Sequence changes in a 75-residue minibinder against a phage phosphoribulokinase

The target is phosphoribulokinase, chloroplastic, from an unclassified member of the Caudoviricetes, the tailed phages.

Target sequence: MDKKKAIIISGFPGVGKSTTYTLLNKKLTILDLDCSSFDKADFPSNYIEYIKENMDKADIIFISSQQSVRNALVENKIHFTLYYPSKKRKKEFLKIYKDRGNSDKFIEFVNNNFERFINDINEETEYNKIILENENDFIMNDVNFETLLKLNFKIK

Starting binder sequence: MREFYRALSLFDLGGDEQEFFFDVVEYEFRRAEKATDDPAIRLEIARKLLQAYSFYFDDRDEEAQEALREIRSFI

Computed backbone of the complex, before any changes:
Amino acid sequence: MDKKKAIIISGFPGVGKSTTYTLLNKKLTILDLDCSSFDKADFPSNYIEYIKENMDKADIIFISSQQSVRNALVENKIHFTLYYPSKKRKKEFLKIYKDRGNSDKFIEFVNNNFERFINDINEETEYNKIILENENDFIMNDVNFETLLKLNFKIK
Amino acid sequence: MREFYRALSLFDLGGDEQEFFFDVVEYEFRRAEKATDDPAIRLEIARKLLQAYSFYFDDRDEEAQEALREIRSFI
Repeated sequence: MDKKKAIIISGFPGVGKSTTYTLLNKKLTILDLDCSSFDKADFPSNYIEYIKENMDKADIIFISSQQSVRNALVENKIHFTLYYPSKKRKKEFLKIYKDRGNSDKFIEFVNNNFERFINDINEETEYNKIILENENDFIMNDVNFETLLKLNFKIK
Repeated sequence: MREFYRALSLFDLGGDEQEFFFDVVEYEFRRAEKATDDPAIRLEIARKLLQAYSFYFDDRDEEAQEALREIRSFI
């Protein structure tokens, strides 16, 4: 079997994983692995094992971005690319969460931690990172993602 | 971090909210676990942190604060 292993894309909430899935799922086999469906007592090990089991069955696997998942991927030597926003986009991202229906309490919770989330990612060096620097930059309109698709997905 | 994930199994959260919630509570737990090496106490700290944040999101602020005060008794 000469099928390529899936490209694993992690995305900070709000960077456009769902929109990208919708735009591409008719052309590519894409798995969107919602971490909330996994048994919490075995998390993240069960999540990592599911990724491993599906790497030869998909073109792209979209995954969650929390630190425990990033750490487990690095420990298991699984290559992935994380899309995340620059800190200056905080107000834009809080508005995204409000517009999609997150509660004011939860938005306040993110407001209090947003910079720490981004700072932690910025200090990590053991995986590929693509920072979405500017307002309205999302996965689906990122030139690096377009290049990745062109290089990796040719007609079988 | 076994203590955190064992305690986490007691709470039902989903989606991107779970992602942010887990990151913050795990961060707070790592900071608190420096106060003790006792796994049983670490498990109770993790449980109380998860309870506090769950109460907070449900607008049960007094119960959230009580849970946080109980954590101080462990450290």

All structures and binding outcomes described here come from computer prediction; none has been measured in a laboratory.

The first design carries Glu19→Asp, in helix 2 of the binder. Glu19 packs against the target's Pro13, Ser64, Ser65 and Gln66, and hydrogen-bonds to the Ser65 side chain and to the backbone of Ser65 and Gln66. When introduced into this binder, the mutation is predicted to impair binding to the target, and the starting sequence remains the working design. The model gives no reliable placement for Asp19. Asp keeps the charge but is one carbon shorter, so it may not reach the same partners.

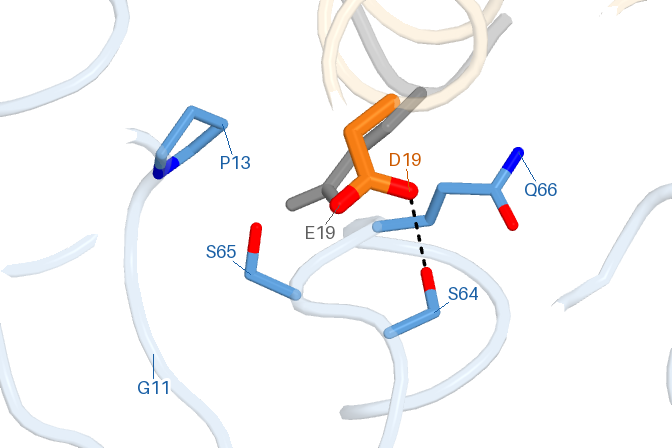
Glu19→Asp, with the old side chain in gray, the new one in orange and target residues, including Pro13, Ser64, Ser65 and Gln66, in blue. Only one of the repeated predictions is pictured each time, with dashes for its possible hydrogen bonds; the discussion ignores those that don't recur across predictions.

The next design combines Leu8→Phe + Val24→Leu + Tyr56→Asn. Leu8, in helix 1, packs on target Lys40. Val24, in helix 2, lies against target Phe109, Asn113 and Phe117. Tyr56, in helix 3, packs on target Lys105 and hydrogen-bonds to Glu108. Carrying all three, the binder is predicted to bind far worse than the working design, which stands. The new contacts are not reliably resolved. Asn56 lacks the aromatic ring of Tyr, which may contribute, but the three effects cannot be separated.

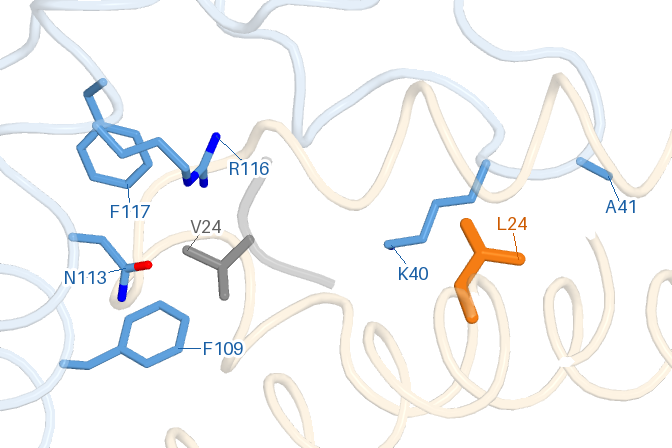
Val24→Leu, laid onto the earlier design's pose, near target Phe109, Asn113, Arg116 and Phe117.

Asp23→Trp is a single mutation in helix 2. Asp23 forms a salt bridge with target Arg116, hydrogen-bonds to the backbone of target Gln67 and packs on Phe117, but also sits near the like-charged Asp120. The mutation is predicted to leave the binder binding the target less tightly, so the working design is kept. No dependable contacts are available for Trp23. Trp carries no charge, so losing the salt bridge to Arg116 is one possible cause.

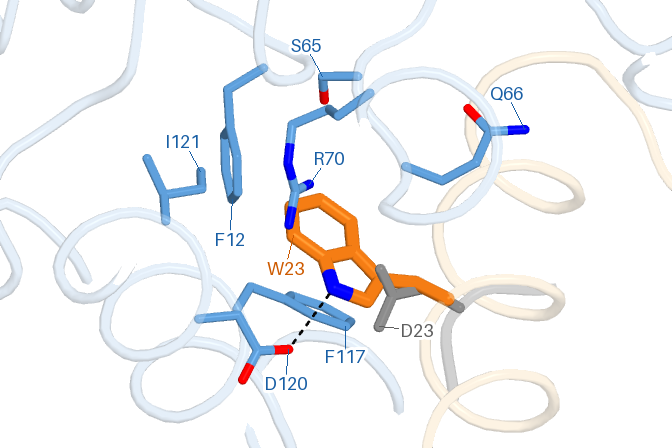
Asp23→Trp, with target Phe12, Gln66, Arg70, Phe117 and Asp120 among the residues drawn.

Glu17→Thr + Asp23→His + Phe57→Leu changes two positions in helix 2 and one in helix 3. Glu17 hydrogen-bonds to target Asn102 and packs on Phe106; Asp23 has the contacts just described; Phe57 packs on target Lys105, Phe106 and Phe109. If the binder takes on these mutations, its engagement with the target is predicted to be severely impaired, and the working design does not change. The variant's interface is too uncertain to read. Two acidic side chains and an aromatic ring are lost together, so the share of each is unknown.

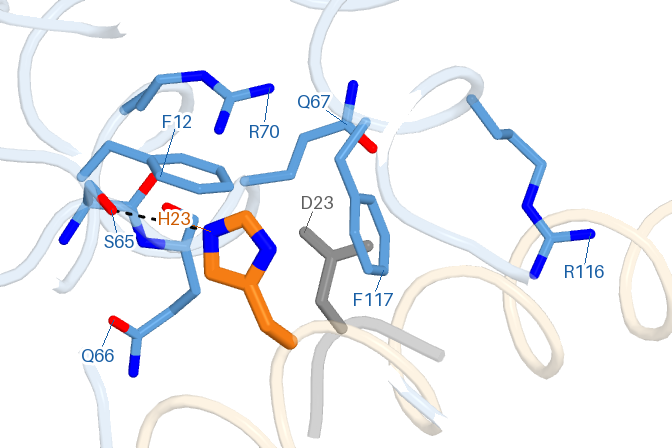
Asp23→His, shown with target Gln66, Gln67, Arg70, Arg116 and Phe117.

Phe21→Leu + Tyr27→Glu + Tyr56→Asn comes next. In helix 2, Phe21 makes only slight contact with target Phe109, and Tyr27 packs on target Arg116. Tyr56, in helix 3, packs on Lys105 and hydrogen-bonds to Glu108. When introduced into this binder, the combination is predicted to impair binding to the target strongly; the working design is retained. The new side chains have no trustworthy positions. Replacing Tyr56 with the smaller, non-aromatic Asn may again cost packing, though its companions could matter as much.

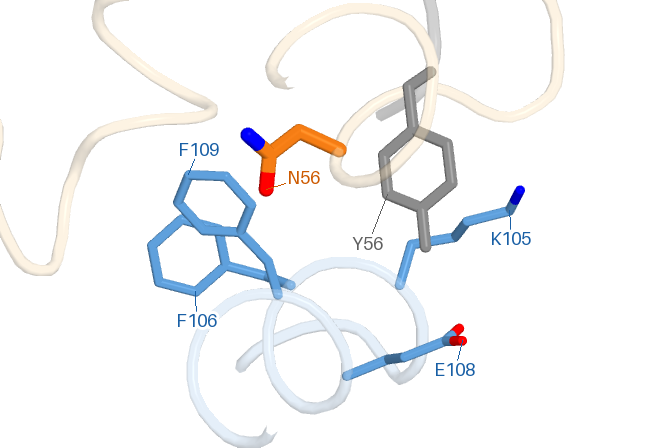
Tyr56→Asn, laid onto the earlier design's pose, near target Lys105, Phe106, Glu108 and Phe109.

Phe11→Ile + Gln18→Leu + Phe20→Thr + Glu26→Arg spans helices 1 and 2. Phe11 and Glu26 only graze target Lys40 and Ser68, respectively, and Gln18 packs on Ser36. Phe20 is far more engaged, packing against target Phe12, Pro13, Tyr97, Phe106, Val110 and Phe117. Carrying these mutations, the binder is predicted to bind much worse than the working design, which is not replaced. The model does not settle the new contacts. Thr20 is smaller and more polar than Phe, so it probably fills this largely hydrophobic site poorly, but four changes are mixed here.

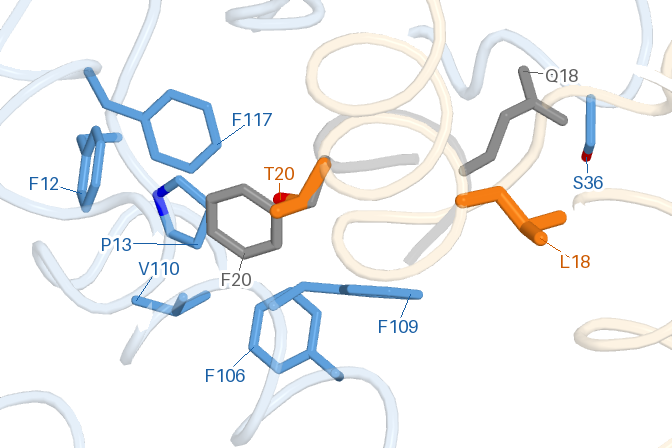
Phe20→Thr + Gln18→Leu, with target Phe12, Pro13, Ser36, Phe106 and Phe117 among the residues drawn.

The following design has Tyr5→Glu + Phe20→Leu + Phe21→Val + Asp23→Trp. Tyr5, in a loop, packs on target Phe43 and Pro44 and hydrogen-bonds to Ser68. The helix 2 residues Phe20, Phe21 and Asp23 begin with the contacts given above. The four mutations are predicted to leave the binder binding the target more tightly, and this becomes the working design. Trp23 now packs on target Phe12, Ser65, Gln66, Arg70, Phe117, Asp120 and Ile121 and hydrogen-bonds to Asp120. Leu20 keeps Phe12, Pro13, Phe106 and Phe117, Val21 packs on Phe109, and Glu5 has only light contacts. Glu19 loses its hydrogen bond to the Gln66 backbone. The broad aromatic surface of Trp23 may help, but the same mutation alone is predicted to weaken binding, so its companions seem to matter.

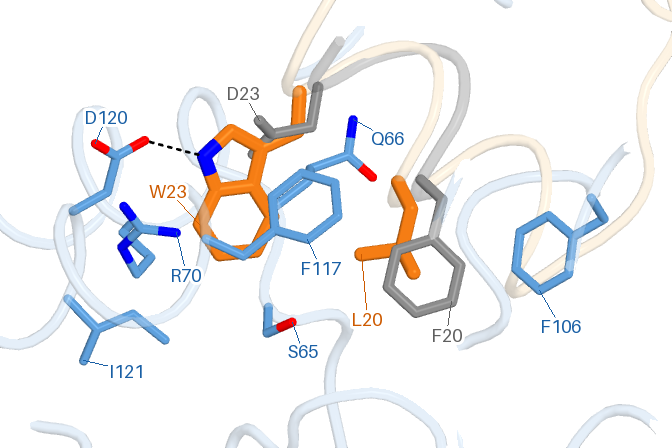
Asp23→Trp + Phe20→Leu, with target Gln66, Arg70, Phe106, Phe117 and Asp120 among the residues drawn.

On this background, Asp16→Thr + Glu17→Ser + Val24→Ile + Tyr56→Arg is tried. In helix 2, Asp16 packs on target Pro13 and forms a salt bridge with Arg100, Glu17 packs on Phe106, and Val24 packs on Phe109, Asn113, Arg116 and Phe117. Tyr56 still contacts Lys105 and Glu108. If the binder takes on these mutations, its engagement with the target is predicted to be greatly impaired, and the working design stays in place. The variant's contacts cannot be assigned. Thr16 cannot form the salt bridge to Arg100, a plausible but unisolated cost.

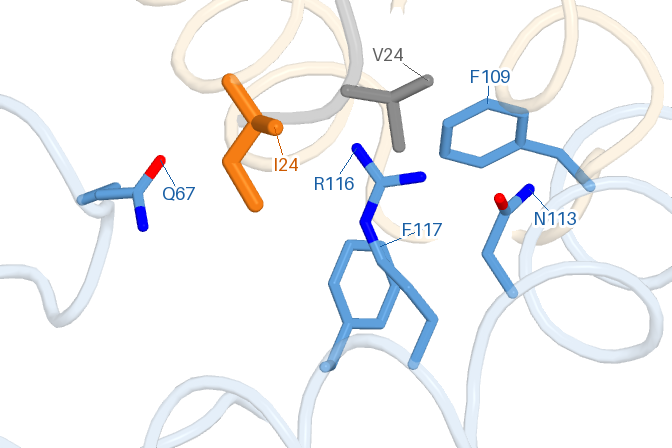
Val24→Ile, laid onto the earlier design's pose, near target Gln67, Phe109, Asn113, Arg116 and Phe117.

Gly14→Thr is a single mutation in the loop before helix 2, where Gly14 only brushes target Ser36. When introduced into this binder, it is predicted to improve binding to the target, and it is carried forward. Thr14 itself makes only a marginal contact with target Asn102. Elsewhere, Phe11 now packs on Lys40 and Gln18 hydrogen-bonds to it, while Trp23 no longer packs on Asp120. Thr is less flexible than Gly, which may steady the loop, but the direct contacts do not explain the gain.

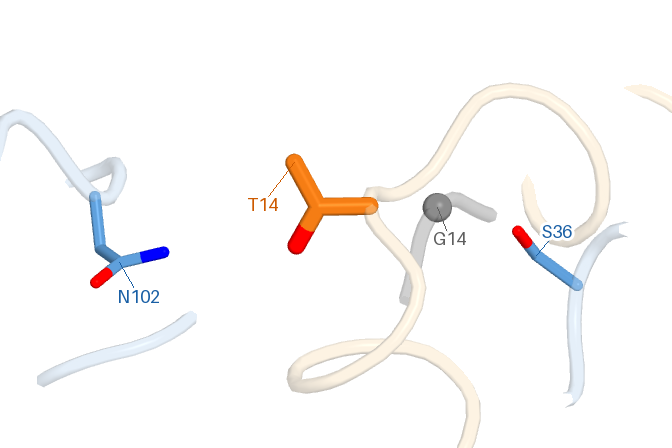
Gly14→Thr, with target Ser36 and Asn102.

Phe11→Leu + Gly15→Leu + Asp16→Asn follows. Phe11 packs on target Lys40, Gly15 lies lightly against Asp34, Cys35 and Ser36, and Asp16 packs on Pro13 and Arg100 and forms a salt bridge with Arg100. Carrying these mutations, the binder is predicted to bind far worse than the working design, which is left as it was. Leu11 only touches Lys40, Leu15 packs on Asp34, and Asn16 has weak contacts with Arg100, Asn102 and Phe106. Gln18 also loses its hydrogen bond to Lys40, and Trp23 its packing on Gln67. Neutral Asn16 cannot keep the salt bridge, a likely contributor among the three.

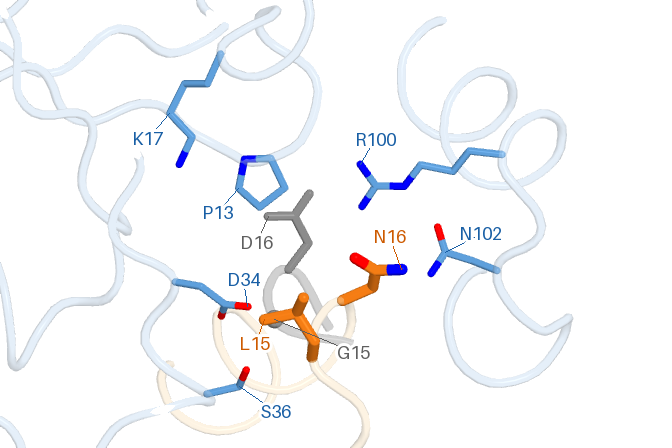
Asp16→Asn + Gly15→Leu, with target Pro13, Lys17, Asp34, Arg100 and Asn102 among the residues drawn.

Trp23→Asn tests one helix 2 position alone. Trp23 packs on target Phe12, Gln66, Gln67, Arg70, Phe117 and Ile121 and hydrogen-bonds to Asp120. The mutation is predicted to leave the binder binding the target far less tightly, so Trp23 is kept. Asn23 packs only on Phe117 and hydrogen-bonds to the Gln67 backbone. Phe22 gains packing on Gln66, whereas Phe11 and Asp59 lose packing on Lys40 and Lys105. The small polar side chain probably cannot replace the large aromatic surface.

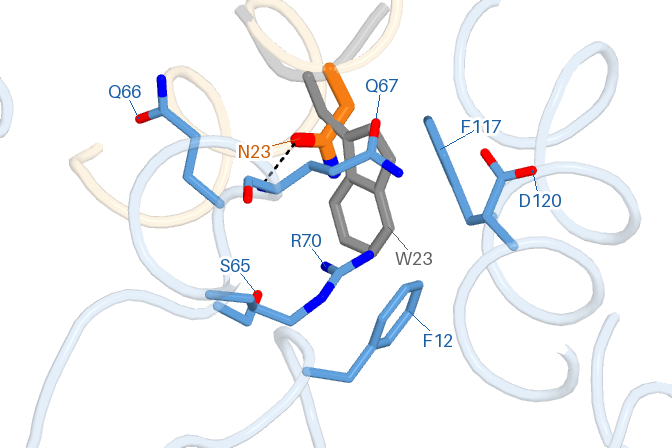
Trp23→Asn, with target Phe12, Gln66, Gln67, Arg70, Phe117 and Asp120 among the residues drawn.

Asp16→Gly + Glu19→Asp + Trp23→Asp alters three helix 2 positions. Asp16 pairs with target Arg100, Glu19 packs on Pro13, Ser64, Ser65 and Gln66 while hydrogen-bonding to Ser65, and Trp23 has the broad contacts just listed. If the binder takes on these mutations, its engagement with the target is predicted to be heavily impaired, and the working design persists. Gly16 merely skims Pro13 and Phe106. Asp19 hydrogen-bonds to Ser64 and Ser65 but packs only on Ser64, and Asp23 is left with Gln66 and the Gln67 backbone. All three side chains are smaller than those they replace, which fits the lost packing without ranking the mutations.

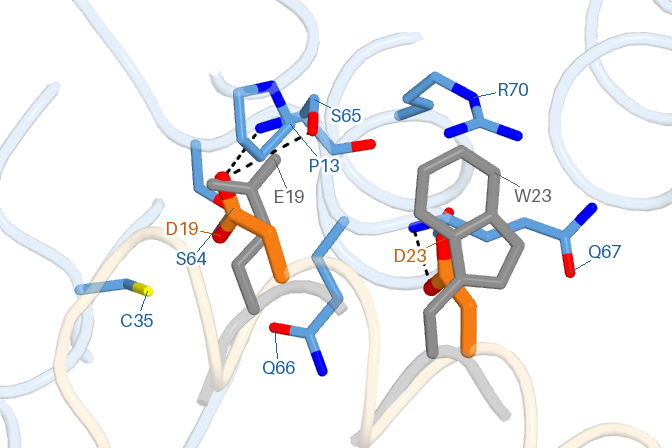
Trp23→Asp + Glu19→Asp, with target Pro13, Ser64, Ser65, Gln66 and Arg70 among the residues drawn.

Asp16→Glu + Tyr27→Gln + Tyr56→Phe changes two helix 2 positions and one in helix 3. Asp16 packs on target Pro13 and Arg100 and pairs with Arg100; Tyr27 packs on Arg116; Tyr56 packs on Lys105 and Glu108 and hydrogen-bonds to Glu108 and to the backbone of Lys105 and Phe109. When introduced into this binder, the combination is predicted to improve binding to the target, and it becomes the working design. Glu16 forms salt bridges with both Lys17 and Arg100. Gln27 hydrogen-bonds to Gln67, Arg116 and Asp120, and Phe56 packs on Lys105, Glu108 and Phe109 without hydrogen bonds. The longer acid at position 16 may help by reaching a second basic residue, but its contribution is not isolated.

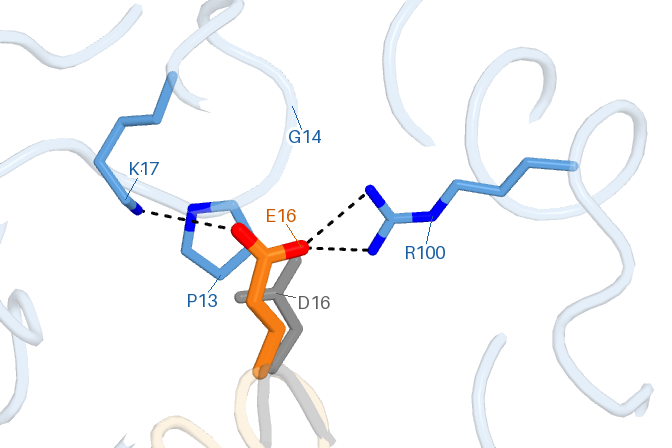
Asp16→Glu, with target Pro13, Gly14, Lys17 and Arg100.

Gln18→Lys + Leu20→Trp + Val21→Ala + Tyr53→Glu is next. Gln18 packs on target Ser36 and hydrogen-bonds to Lys40, Leu20 packs on Phe12, Pro13, Phe106 and Phe117, and both Val21 and Tyr53, the latter in helix 3, pack on Phe109. Carrying these mutations, the binder is predicted to bind far worse than the working design, which is maintained. The replacement contacts remain unclear. Lys18 would bring positive charge towards Lys40, one possible penalty among several.

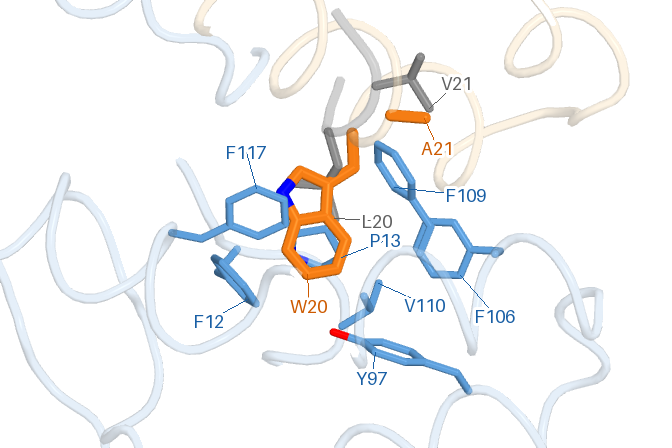
Leu20→Trp + Val21→Ala, with target Phe12, Pro13, Phe106, Phe109 and Phe117 among the residues drawn.

Phe11→Leu + Glu16→Gly + Glu19→Asp + Glu26→Asp replaces four contacting residues. Phe11 packs on target Lys40, Glu16 pairs with Lys17 and Arg100, Glu19 engages Pro13 and the Ser64 to Gln66 stretch, and Glu26 hydrogen-bonds to Gln66 and Ser68. The mutations are predicted to leave the binder binding the target less tightly, and none is adopted. Leu11 and Asp26 hold no lasting contact, Gly16 only grazes Pro13, and Asp19 keeps hydrogen bonds to Ser64 and Ser65 but packs only on Ser64. Gly16 has no charged side chain for Lys17 and Arg100, which may account for part of the loss.

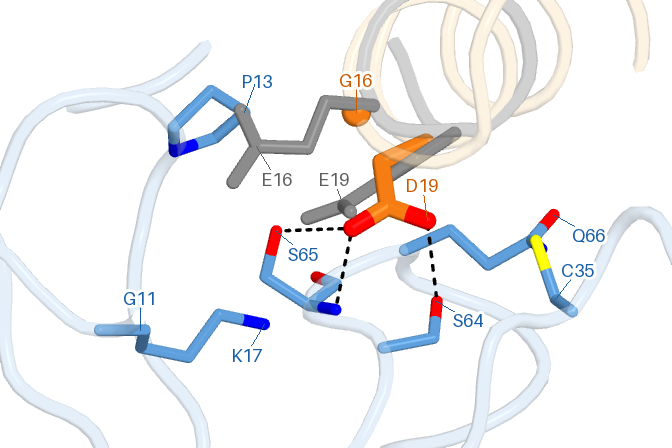
Glu19→Asp + Glu16→Gly, with target Pro13, Lys17, Ser64, Ser65 and Gln66 among the residues drawn.

Phe22→Met is a single mutation in helix 2, where Phe22 packs on target Lys40. If the binder takes on this mutation, its engagement with the target is predicted to be impaired, so Phe22 stays. Met22 makes only faint contact with target Gln66. Glu5 gains packing on Lys40, but Phe11 loses it, and Gln18 and Trp23 lose packing on Ser36 and Ser65. Met lacks the flat aromatic ring that can stack on a Lys side chain, a reasonable explanation for the loss.

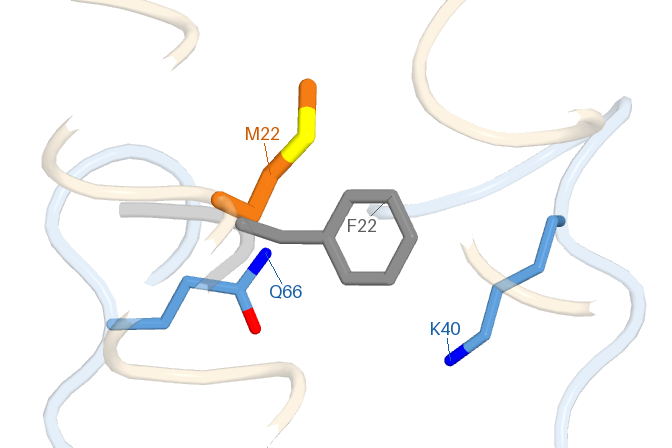
Phe22→Met, with target Lys40 and Gln66.

Glu19→Gln + Glu26→Asp + Arg31→Tyr + Asp61→Tyr follows. Glu19 and Glu26 have the contacts described above. Arg31, in helix 2, lies near the like-charged target Arg116, and Asp61, in helix 4, forms a salt bridge with Lys105. When introduced into this binder, the combination is predicted to impair binding to the target strongly, and the working design holds. The model leaves the new contacts undefined. Tyr61 cannot replace the salt bridge to Lys105, but this loss is not separated from the others.

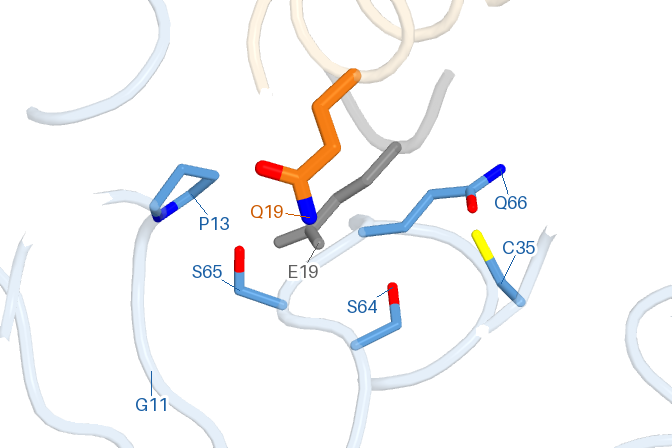
Glu19→Gln, laid onto the earlier design's pose, near target Pro13, Ser64, Ser65 and Gln66.

The last design carries Glu17→Ile + Glu19→Lys + Arg31→Asp + Phe57→Gly. Glu17 hydrogen-bonds to target Asn102 and packs on Phe106, Glu19 engages Pro13 and Ser64 to Gln66, Arg31 sits near Arg116, and Phe57 packs on Lys105, Phe106 and Phe109. Carrying these mutations, the binder is predicted to bind far worse than the working design. No firm contacts can be described for the variant. Gly57 has no side chain to cover the site that Phe57 occupies, which may add to the loss, though the other mutations confound it.

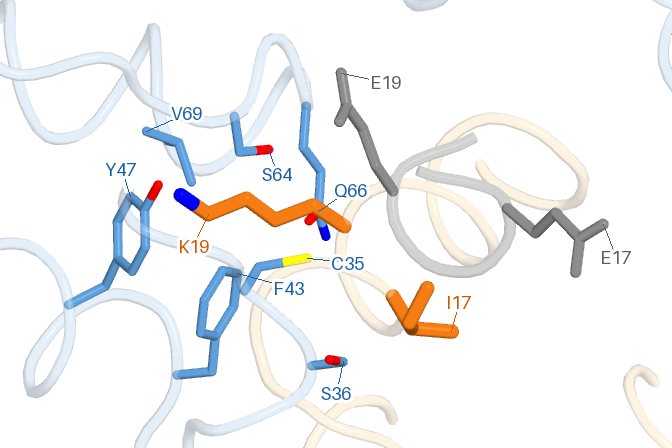
Glu19→Lys + Glu17→Ile, laid onto the earlier design's pose, near target Cys35, Ser36, Ser64 and Gln66.

The best design overall is therefore the one formed by Asp16→Glu + Tyr27→Gln + Tyr56→Phe on the earlier gains. It is predicted to bind far better than the starting design, from which it differs at positions 5, 14, 16, 20, 21, 23, 27 and 56.

Final binder sequence: MREFERALSLFDLTGEEQELVFWVVEQEFRRAEKATDDPAIRLEIARKLLQAYSFFFDDRDEEAQEALREIRSFI

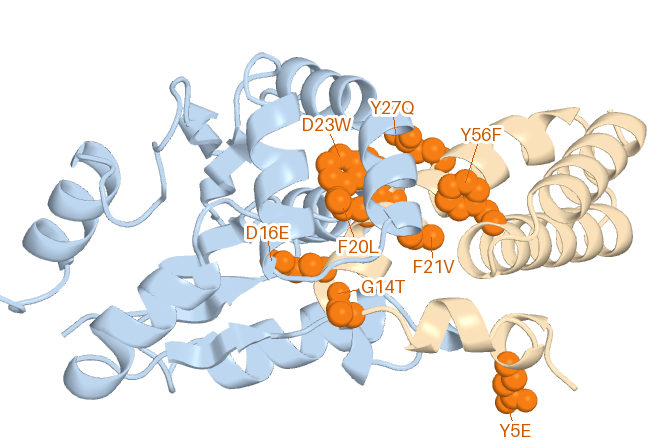
The whole final complex, with the target in pale blue, the binder in pale orange and the side chains that differ from the start as orange spheres.

The predictions favor a binder whose helix 2 carries most of the interface, supported by helix 3. At position 23 they favor a large aromatic side chain, Trp, against target Phe12, Arg70 and Phe117, but only in a suitable background: it is unfavorable alone in the starting design, yet replacing it with Asn later is strongly unfavorable. Position 19 favors Glu beside Ser64 to Gln66; Asp alone weakens the prediction, and Gln and Lys appear only in losing combinations. Position 22 favors Phe over Met near Lys40. Thr at position 14 is favored over Gly, for reasons the contacts leave open.

Other preferences are less certain because the mutations came in groups. Position 16 appears to want an acid facing Lys17 and Arg100, with Glu in the best design and Thr, Asn and Gly all in losing ones. Position 20 seems to suit Leu among Phe12, Pro13, Phe106 and Phe117, and positions 56 and 57 seem to suit aromatic rings near Lys105 and Phe109. Gln at position 27 accompanies a gain beside Gln67, Arg116 and Asp120. What the predictions advise avoiding is trimming the large side chains at these sites, removing acids that face the target's basic residues, or placing new positive charge near Lys40 or Lys105, although the last two cautions rest on combined mutations.